# Side-chain swaps in a nanobody against a Nocardia DUF1918 protein

The target is a DUF1918 domain-containing protein from Nocardia.

Target sequence: MPSRRSAKNSLSDSDIRQLAAAVDAGRSPTVWFTADAVGIEEGRSGKVVAVADPGEPDFLHVRPAGSGDTLAFSPTELTLTRPRRNPPRASR

Starting nanobody, numbered sequentially along the chain: QVQLVEYGGGSVQAGGYLRLSCVASGSTSSINLMGWYRQAPGKERELVASIYSSGSTYYADSVKGRFTISRDNAKNTVYLQMNSLKPEDTAVYYCAALSRGEERSIYWGQGTQVTVSS

Structure prediction before any mutation:
Amino acid sequence: MPSRRSAKNSLSDSDIRQLAAAVDAGRSPTVWFTADAVGIEEGRSGKVVAVADPGEPDFLHVRPAGSGDTLAFSPTELTLTRPRRNPPRASR
Amino acid sequence: QVQLVEYGGGSVQAGGYLRLSCVASGSTSSINLMGWYRQAPGKERELVASIYSSGSTYYADSVKGRFTISRDNAKNTVYLQMNSLKPEDTAVYYCAALSRGEERSIYWGQGTQVTVSS
């Protein structure tokens, strides 16, 4: 059977360990939202505030750019790969 | 769809304690995570503690060892026991509930003031 892939460059286990270490060191590392992120525009950045127990769904606590709120996300919704270029804002 | 009401704020001297509670009502079955945030004057709102429906917890470093989050699932209530309070803990404390339904939603209480005087 063909394997099903998550969003390109979503967080690997190694990435999660790096993020947890950075948070433990008092940093708020930057991540970006993937196409799999629900309710958040793909390519928006966010700051990782906490990494909870990986046994929980949505264990990555991230404050999206432009938001005052910290929300919880799964690894498939996030990437360490900065988008190469933001498209111009379309009129809505 | 979800209403959150905080109780238990107030004023105490440094070194004192308070216990906050947050009662959730409405469409609570999809809530998988509840927590406490706080916002001091001139600062951004920050996560203080959170608890999953499984009972797993998270604490910000600034409160570890002093604050304890717990929940009573039968009452849809989350508690924050705050011990060894410091003036730096002075803030409006907000309860939040996150649901993961078809669209991710966050619900907020109206906040309760905690004031710690030196």

All structures and outcomes here come from computation, and none has been measured experimentally.

## p.Tyr58Phe + p.Leu98Met + p.Arg104Tyr

With these three swaps, predicted binding is weaker than for the starting nanobody, which remains the parent sequence. In the parent, binder Arg104 in CDR3 forms a salt bridge with target Glu77, lies against target Phe73 and hydrogen-bonds to the target backbone at Val38 and Ala72. Binder Tyr58 and Leu98 rest on target Ala50 and Leu71, respectively. The mutant cannot be placed reliably on the target. Losing the arginine's charge is a plausible cause, but the swaps cannot be separated.

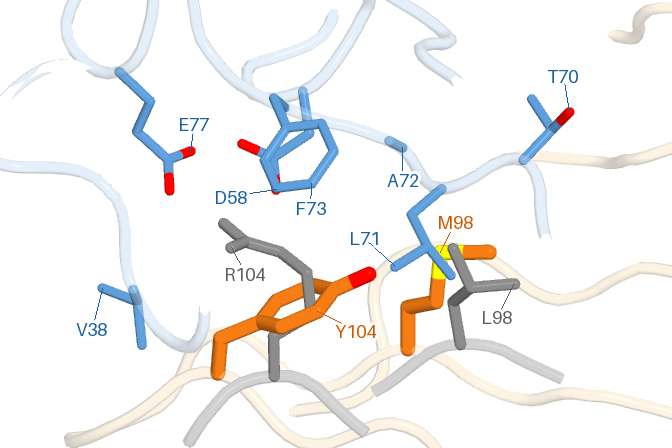
Binder swaps p.Arg104Tyr and p.Leu98Met, with old side chains gray, new ones orange, and target residues including Val38, Leu71, Phe73 and Glu77 blue. Each close-up shows one of several predicted models, with close polar atoms joined by dashes; some don't hold up in repeat predictions, and the text doesn't count them.

## p.Leu98Trp + p.Ser99Asn + p.Ile106Thr

These CDR3 swaps weaken predicted binding and are not kept. Binder Leu98 and Ile106 both touch target Leu71 in the parent, forming a small hydrophobic cluster, while binder Ser99 has no regular partner. No dependable complex emerges for the mutant. A bulky tryptophan and a more polar threonine may together fit the cluster poorly.

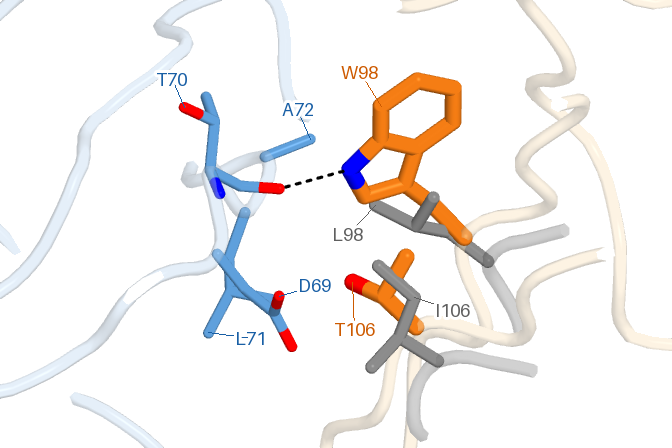
Binder swaps p.Leu98Trp and p.Ile106Thr beside target Asp69, Thr70, Leu71 and Ala72.

## p.Ser54Thr + p.Leu98Phe + p.Ile106Leu

This combination leaves predicted binding about the same, so the parent sequence stands. Binder Thr54 in CDR2 preserves the serine's hydrogen bond to target Glu56 and adds packing there. Binder Phe98 and Leu106 still meet target Leu71, and the phenylalanine also reaches target Ala72. Conserving the hydroxyl and the hydrophobic character appears to be tolerated, though the extra contact brings no net gain.

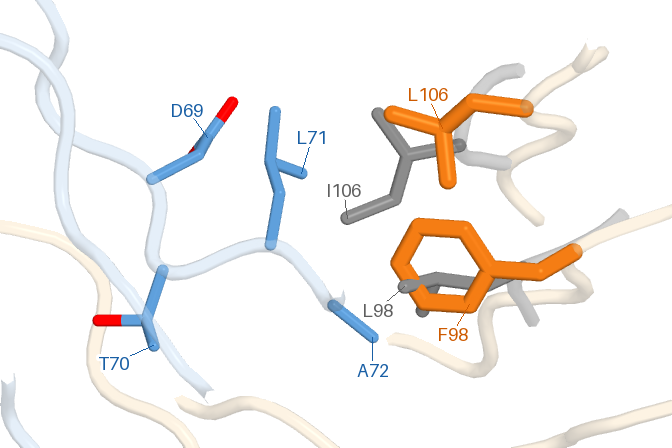
Binder swaps p.Leu98Phe and p.Ile106Leu along the target stretch from Asp69 to Ala72.

## p.Tyr58Phe + p.Arg100Tyr + p.Glu102Tyr

For this mutant, predicted binding is weaker. The parent's Arg100 in CDR3 pairs with target Asp58, its Tyr58 covers target Ala50, and its Glu102 only grazes target Val38. A neutral tyrosine cannot replace the salt bridge, which may contribute, but the mutant's position is too uncertain to show its new contacts.

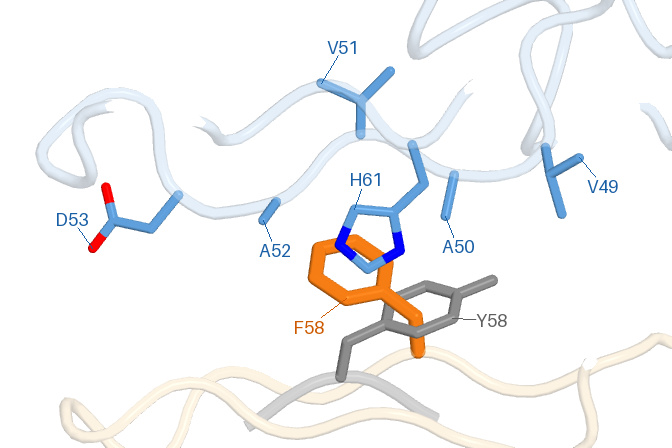
Binder swap p.Tyr58Phe near target Ala50, Ala52 and His61.

## p.Tyr52Phe + p.Leu98Ile + p.Glu103Arg

Together these swaps give weaker predicted binding. Binder Tyr52 in CDR2 sits against target Ala52 and Glu56, and hydrogen-bonds to target His61 and the backbone of target Asp58. Phenylalanine keeps the ring but lacks the hydroxyl for such bonds. Isoleucine also reshapes the binder next to target Leu71, while binder Glu103 has no lasting contact to lose. Without a trustworthy model of the mutant complex, the missing hydroxyl is only a suspect.

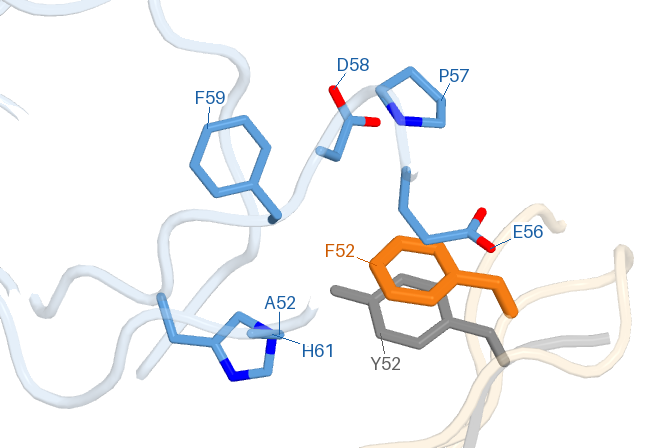
Binder swap p.Tyr52Phe among target Ala52, Glu56, Asp58 and His61.

## p.Glu103Arg

On its own, p.Glu103Arg leaves predicted binding essentially unchanged and is not carried forward. Neither side chain holds a consistent contact with the target from this CDR3 position. Since reversing the charge matters so little, the previous mutant's loss more likely involves its other swaps.

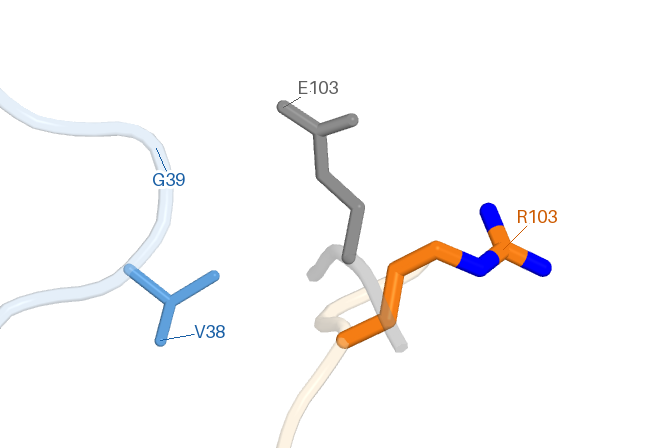
Binder swap p.Glu103Arg with target Val38 and Gly39.

## p.Ser53Arg + p.Leu98Ile + p.Glu103Arg

When these three are combined, predicted binding is weaker. Of the binder residues replaced, only Leu98 consistently touches the target, at Leu71, and the mutant has no well-defined placement. Both mutants carrying Ile98 have now lost ground, so branching close to the backbone may fit poorly here, although neither isolates that swap.

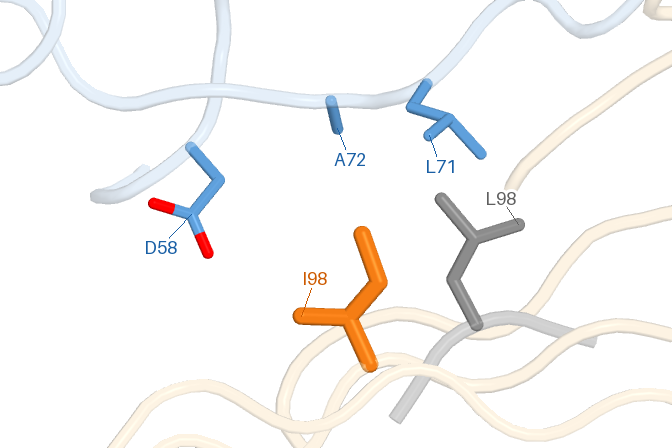
Binder swap p.Leu98Ile beside target Asp58, Leu71 and Ala72.

## p.Ile106Tyr

The single swap p.Ile106Tyr makes predicted binding much stronger, and this mutant becomes the parent sequence. Binder Tyr106 retains the isoleucine's contact with target Leu71 and adds a hydrogen bond to the backbone of target Ala72. This target strand offers a hydrophobic side chain next to polar backbone groups. Tyrosine can serve both with its ring and hydroxyl, which probably explains the gain in this background.

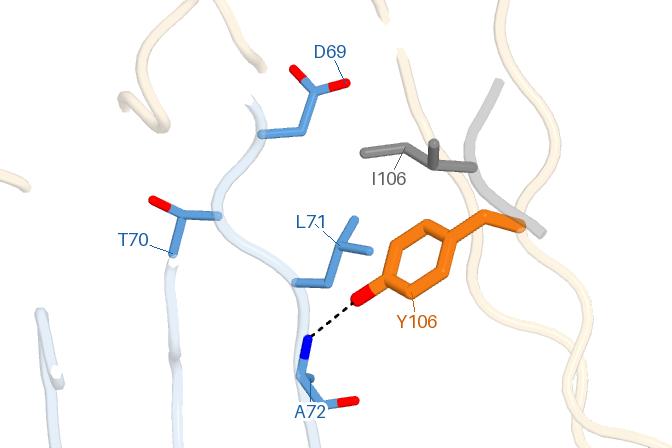
Binder swap p.Ile106Tyr next to target Thr70, Leu71 and Ala72.

## p.Tyr58Glu + p.Arg104Pro + p.Tyr106Ala

Against the new parent, these swaps make predicted binding much weaker, and no reliable complex is found. Proline cannot reproduce binder Arg104's salt bridge to target Glu77 or its hydrogen bond to the backbone of target Val38, and it may distort CDR3. Alanine removes the ring and hydroxyl that meet target Leu71 and Ala72, while glutamate puts a charge where the binder covered target Ala50. Any of these could be costly.

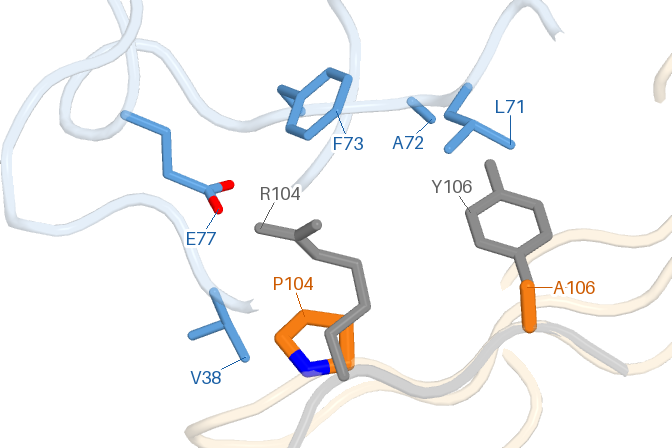
Binder swaps p.Arg104Pro and p.Tyr106Ala overlaid on the parent's pose, with target Val38, Leu71, Ala72, Phe73 and Glu77.

## p.Ser56Asn + p.Tyr58Val + p.Arg100Lys

With this trio, predicted binding is stronger, and all three swaps enter the parent sequence. Binder Asn56 keeps a hydrogen bond to target Glu56 and now leans on target Asp53. Binder Val58 meets target Ala52, whereas the tyrosine met target Ala50. Binder Lys100 holds the salt bridge to target Asp58, but lacks the one to target Glu77 that arginine makes in the Tyr106 parent.

Elsewhere, binder Arg104 gains contact with target Val38 and a salt bridge to target Asp58, while binder Asn32 loses its hydrogen bond to that aspartate. The benefit may come from this broader adjustment and cannot be assigned to one swap.

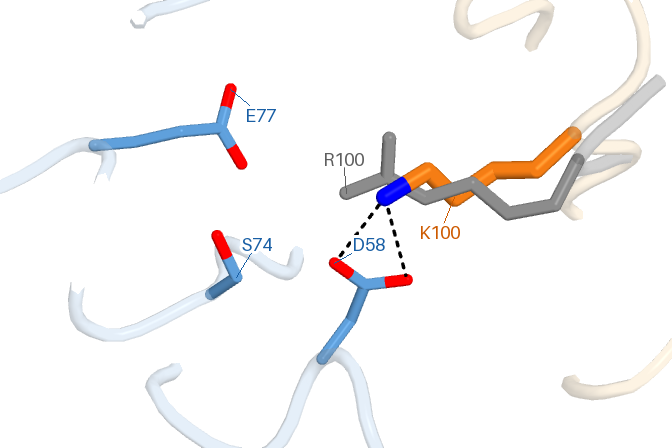
Binder swap p.Arg100Lys with target Asp58, Ser74 and Glu77.

## p.Tyr52Phe + p.Lys100Met + p.Tyr106Lys

These swaps lead to far weaker predicted binding, and the nanobody docks differently. Binder residue 52 leaves its site at target Glu56, Asp58 and His61 for target Ile40, Pro64 and Ser67. Binder Met100 lies against target His61 and Thr70 through Ala72. Binder Lys106 takes over the salt bridge to target Asp58 and also pairs with target Glu77. The new contacts apparently fail to make up for the original arrangement.

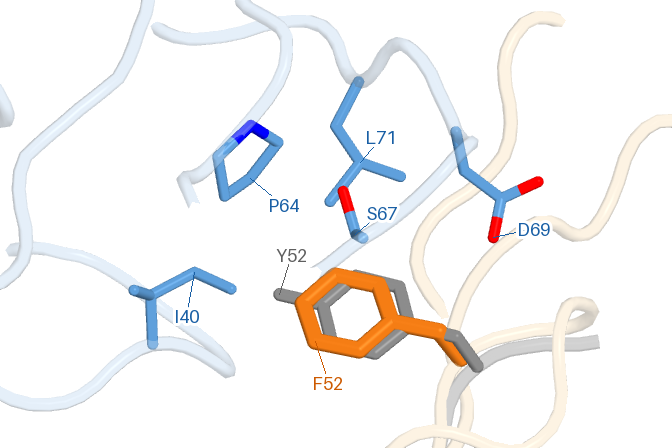
Binder swap p.Tyr52Phe, with the parent overlaid on the new pose, near target Ile40, Pro64 and Ser67.

## p.Asn56His + p.Arg104Val + p.Tyr106Val

Predicted binding is much weaker for this mutant, whose placement is uncertain. In the parent, binder Arg104 bridges to target Asp58 and Glu77 and bonds to the target backbone at Val38 and Ala72, all beyond a short, nonpolar valine. The swaps also remove the hydroxyl of binder Tyr106 and alter a partner of target Glu56, so the loss may have several sources.

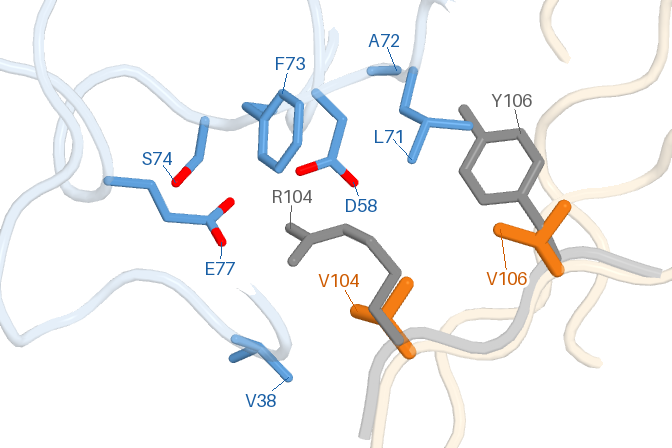
Binder swaps p.Arg104Val and p.Tyr106Val overlaid on the parent's pose, with target Val38, Asp58, Leu71, Ala72 and Glu77.

## p.Ser54Asn

Alone, p.Ser54Asn greatly weakens predicted binding. Binder Ser54 hydrogen-bonds to target Glu56, and with asparagine the nanobody no longer settles into a clear position. Threonine kept that bond in an earlier, tolerated combination. The site therefore seems to suit a short hydroxyl side chain, whose geometry a longer amide may not match.

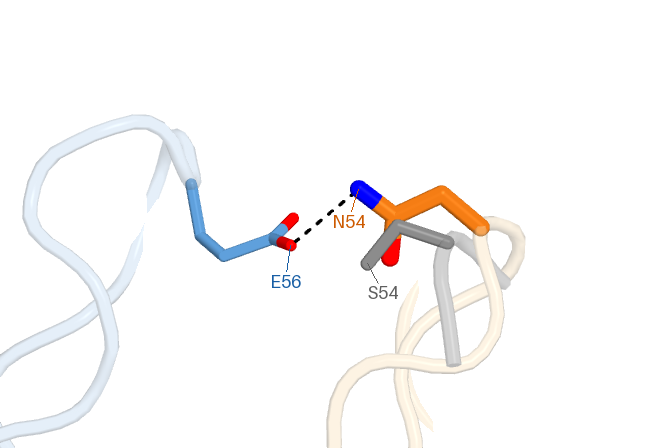
Binder swap p.Ser54Asn beside target Glu56.

## p.Tyr52Lys

With p.Tyr52Lys, predicted binding becomes far weaker, and no credible complex results. The binder's tyrosine fits against target Ala52, Glu56 and Asp58 while bonding to target His61 and the Asp58 backbone. Lysine might look attractive near these acidic residues, but this isolated swap suggests that charge cannot substitute for the ring and its hydroxyl.

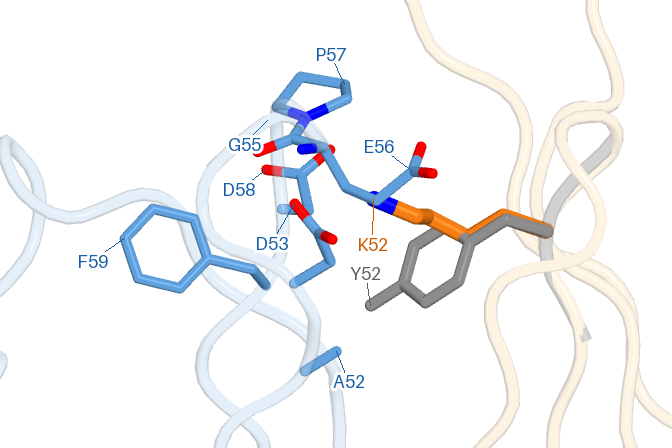
Binder swap p.Tyr52Lys overlaid on the parent's pose, with target Ala52, Asp53, Glu56 and Asp58.

## p.Asn32Asp + p.Tyr52Asn + p.Arg104Ile

This set gives much weaker predicted binding and leaves the docking unresolved. Binder Tyr52 and Arg104 each combine packing with polar bonds, which a small asparagine and an uncharged isoleucine are unlikely to reproduce. Binder Asn32 in CDR1 only brushes target Glu56 and Pro57, though an aspartate there could add charge repulsion.

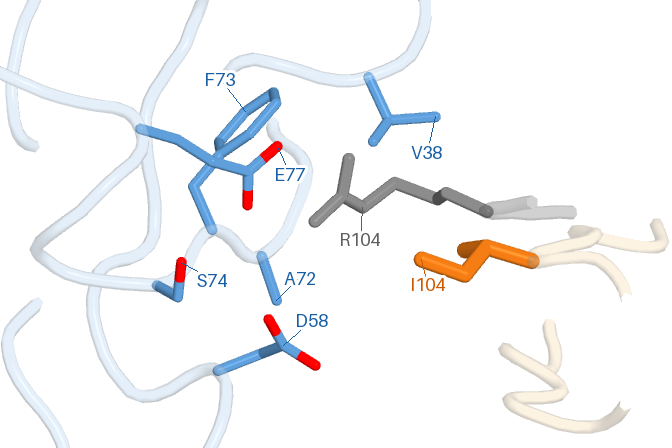
Binder swap p.Arg104Ile overlaid on the parent's pose, with target Val38, Asp58, Phe73 and Glu77.

## p.Ser50Gly + p.Tyr52Val + p.Tyr106Met

After these swaps, predicted binding is far weaker. Binder Ser50 has only marginal contact with target His61. The two tyrosines supply hydrogen bonds to target His61 and to the target backbone at Asp58 and Ala72, which valine and methionine cannot match. The mutant cannot be positioned with confidence, but losing binder Tyr52 is a likely contributor, given the lysine result.

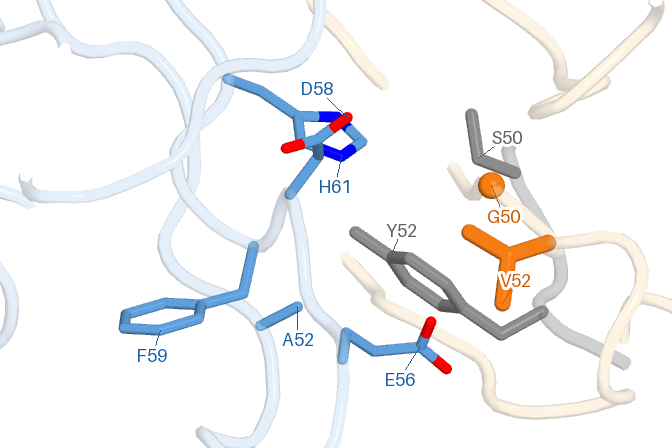
Binder swaps p.Tyr52Val and p.Ser50Gly near target Ala52, Glu56, Asp58 and His61.

## p.Ser53Arg + p.Glu103Arg + p.Tyr106Val

These three swaps yield stronger predicted binding, and the mutant becomes the parent sequence. Their own contacts do not explain it. Binder Arg53 has no stable partner, Arg103 only skims target Val38, and Val106 loses the bond to target Ala72 while scarcely reaching target Leu71.

Elsewhere, binder Ser50 takes over the hydrogen bond to target His61 from binder Tyr52, which now rests against that histidine, and binder Val58 gains contact with target Ala50. Binder Leu98 and Arg104 lose their contacts with target Asp58. This resettling, or added positive charge facing an acidic site, may help. Tyr106 is evidently dispensable in this background.

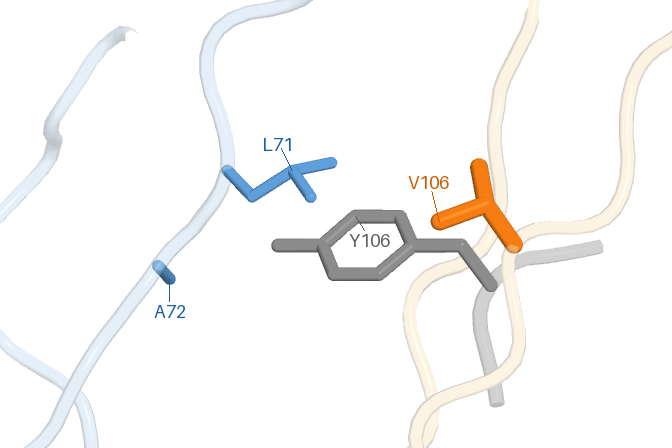
Binder swap p.Tyr106Val beside target Leu71 and Ala72.

## p.Asn56Arg + p.Lys100Gly + p.Arg103Thr

This combination weakens predicted binding and is not kept. Binder Arg56 gains salt bridges to target Asp53 and Glu56, but binder Gly100 gives up those that lysine makes with target Asp58 and Glu77 in this parent. Binder residue 103 stays peripheral, and the recent shifts around target His61 and Ala50 reverse. Losing the lysine, perhaps with added loop flexibility, may outweigh the new charge pairs.

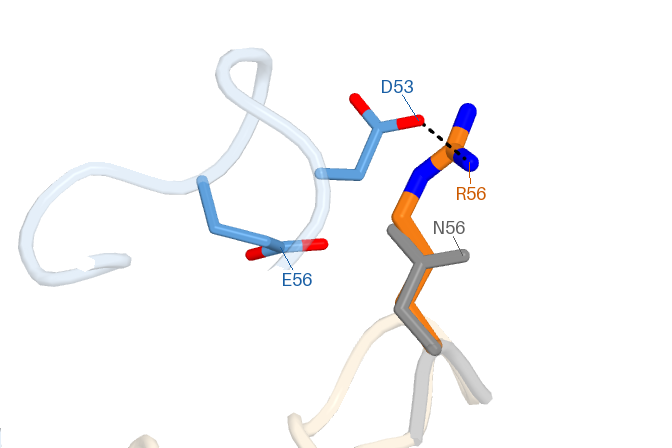
Binder swap p.Asn56Arg with target Asp53 and Glu56.

## The resulting design

The best design is p.Ser53Arg + p.Ser56Asn + p.Tyr58Val + p.Arg100Lys + p.Glu103Arg + p.Ile106Val relative to the start. Its predicted binding is much stronger than the starting nanobody's, and its interface is modelled with confidence.

Final sequence: QVQLVEYGGGSVQAGGYLRLSCVASGSTSSINLMGWYRQAPGKERELVASIYRSGNTVYADSVKGRFTISRDNAKNTVYLQMNSLKPEDTAVYYCAALSKGERRSVYWGQGTQVTVSS

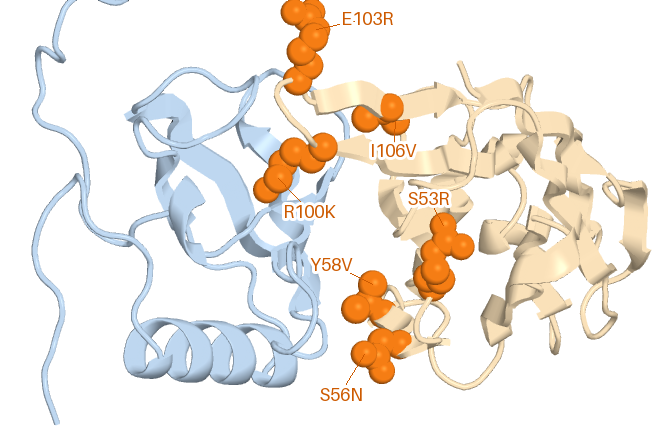
The whole final complex, with the target pale blue, the binder pale orange and side chains that differ from the start as orange spheres.

## What this target wants from a binder

The predictions favor positive CDR3 side chains facing target Asp58 and Glu77: lysine or arginine at binder position 100, and arginine at 104, where it also bonds to the target backbone. Every mutant that removes either charge fares worse, although always alongside other swaps.

In CDR2, they favor binder Tyr52 against target Glu56, Asp58 and His61, a small hydroxyl at 54 and a hydrogen-bonding residue at 56. Compact hydrophobic residues suit the nonpolar patches, with binder Val58 on target Ala50 and Ala52, and binder Leu98 on target Leu71. Binder position 106 depends on context: tyrosine gives a large gain alone, yet the best design carries valine.

The unchanged framework completes the modelled interface. Binder Tyr37 and Leu47 meet target Thr70, binder Glu44 pairs with target Arg63, and binder Arg45 and Trp108 engage target Asp69.

The predictions argue against replacing binder Tyr52, putting asparagine at 54, or neutralizing 100 or 104, even in exchange for new salt bridges elsewhere.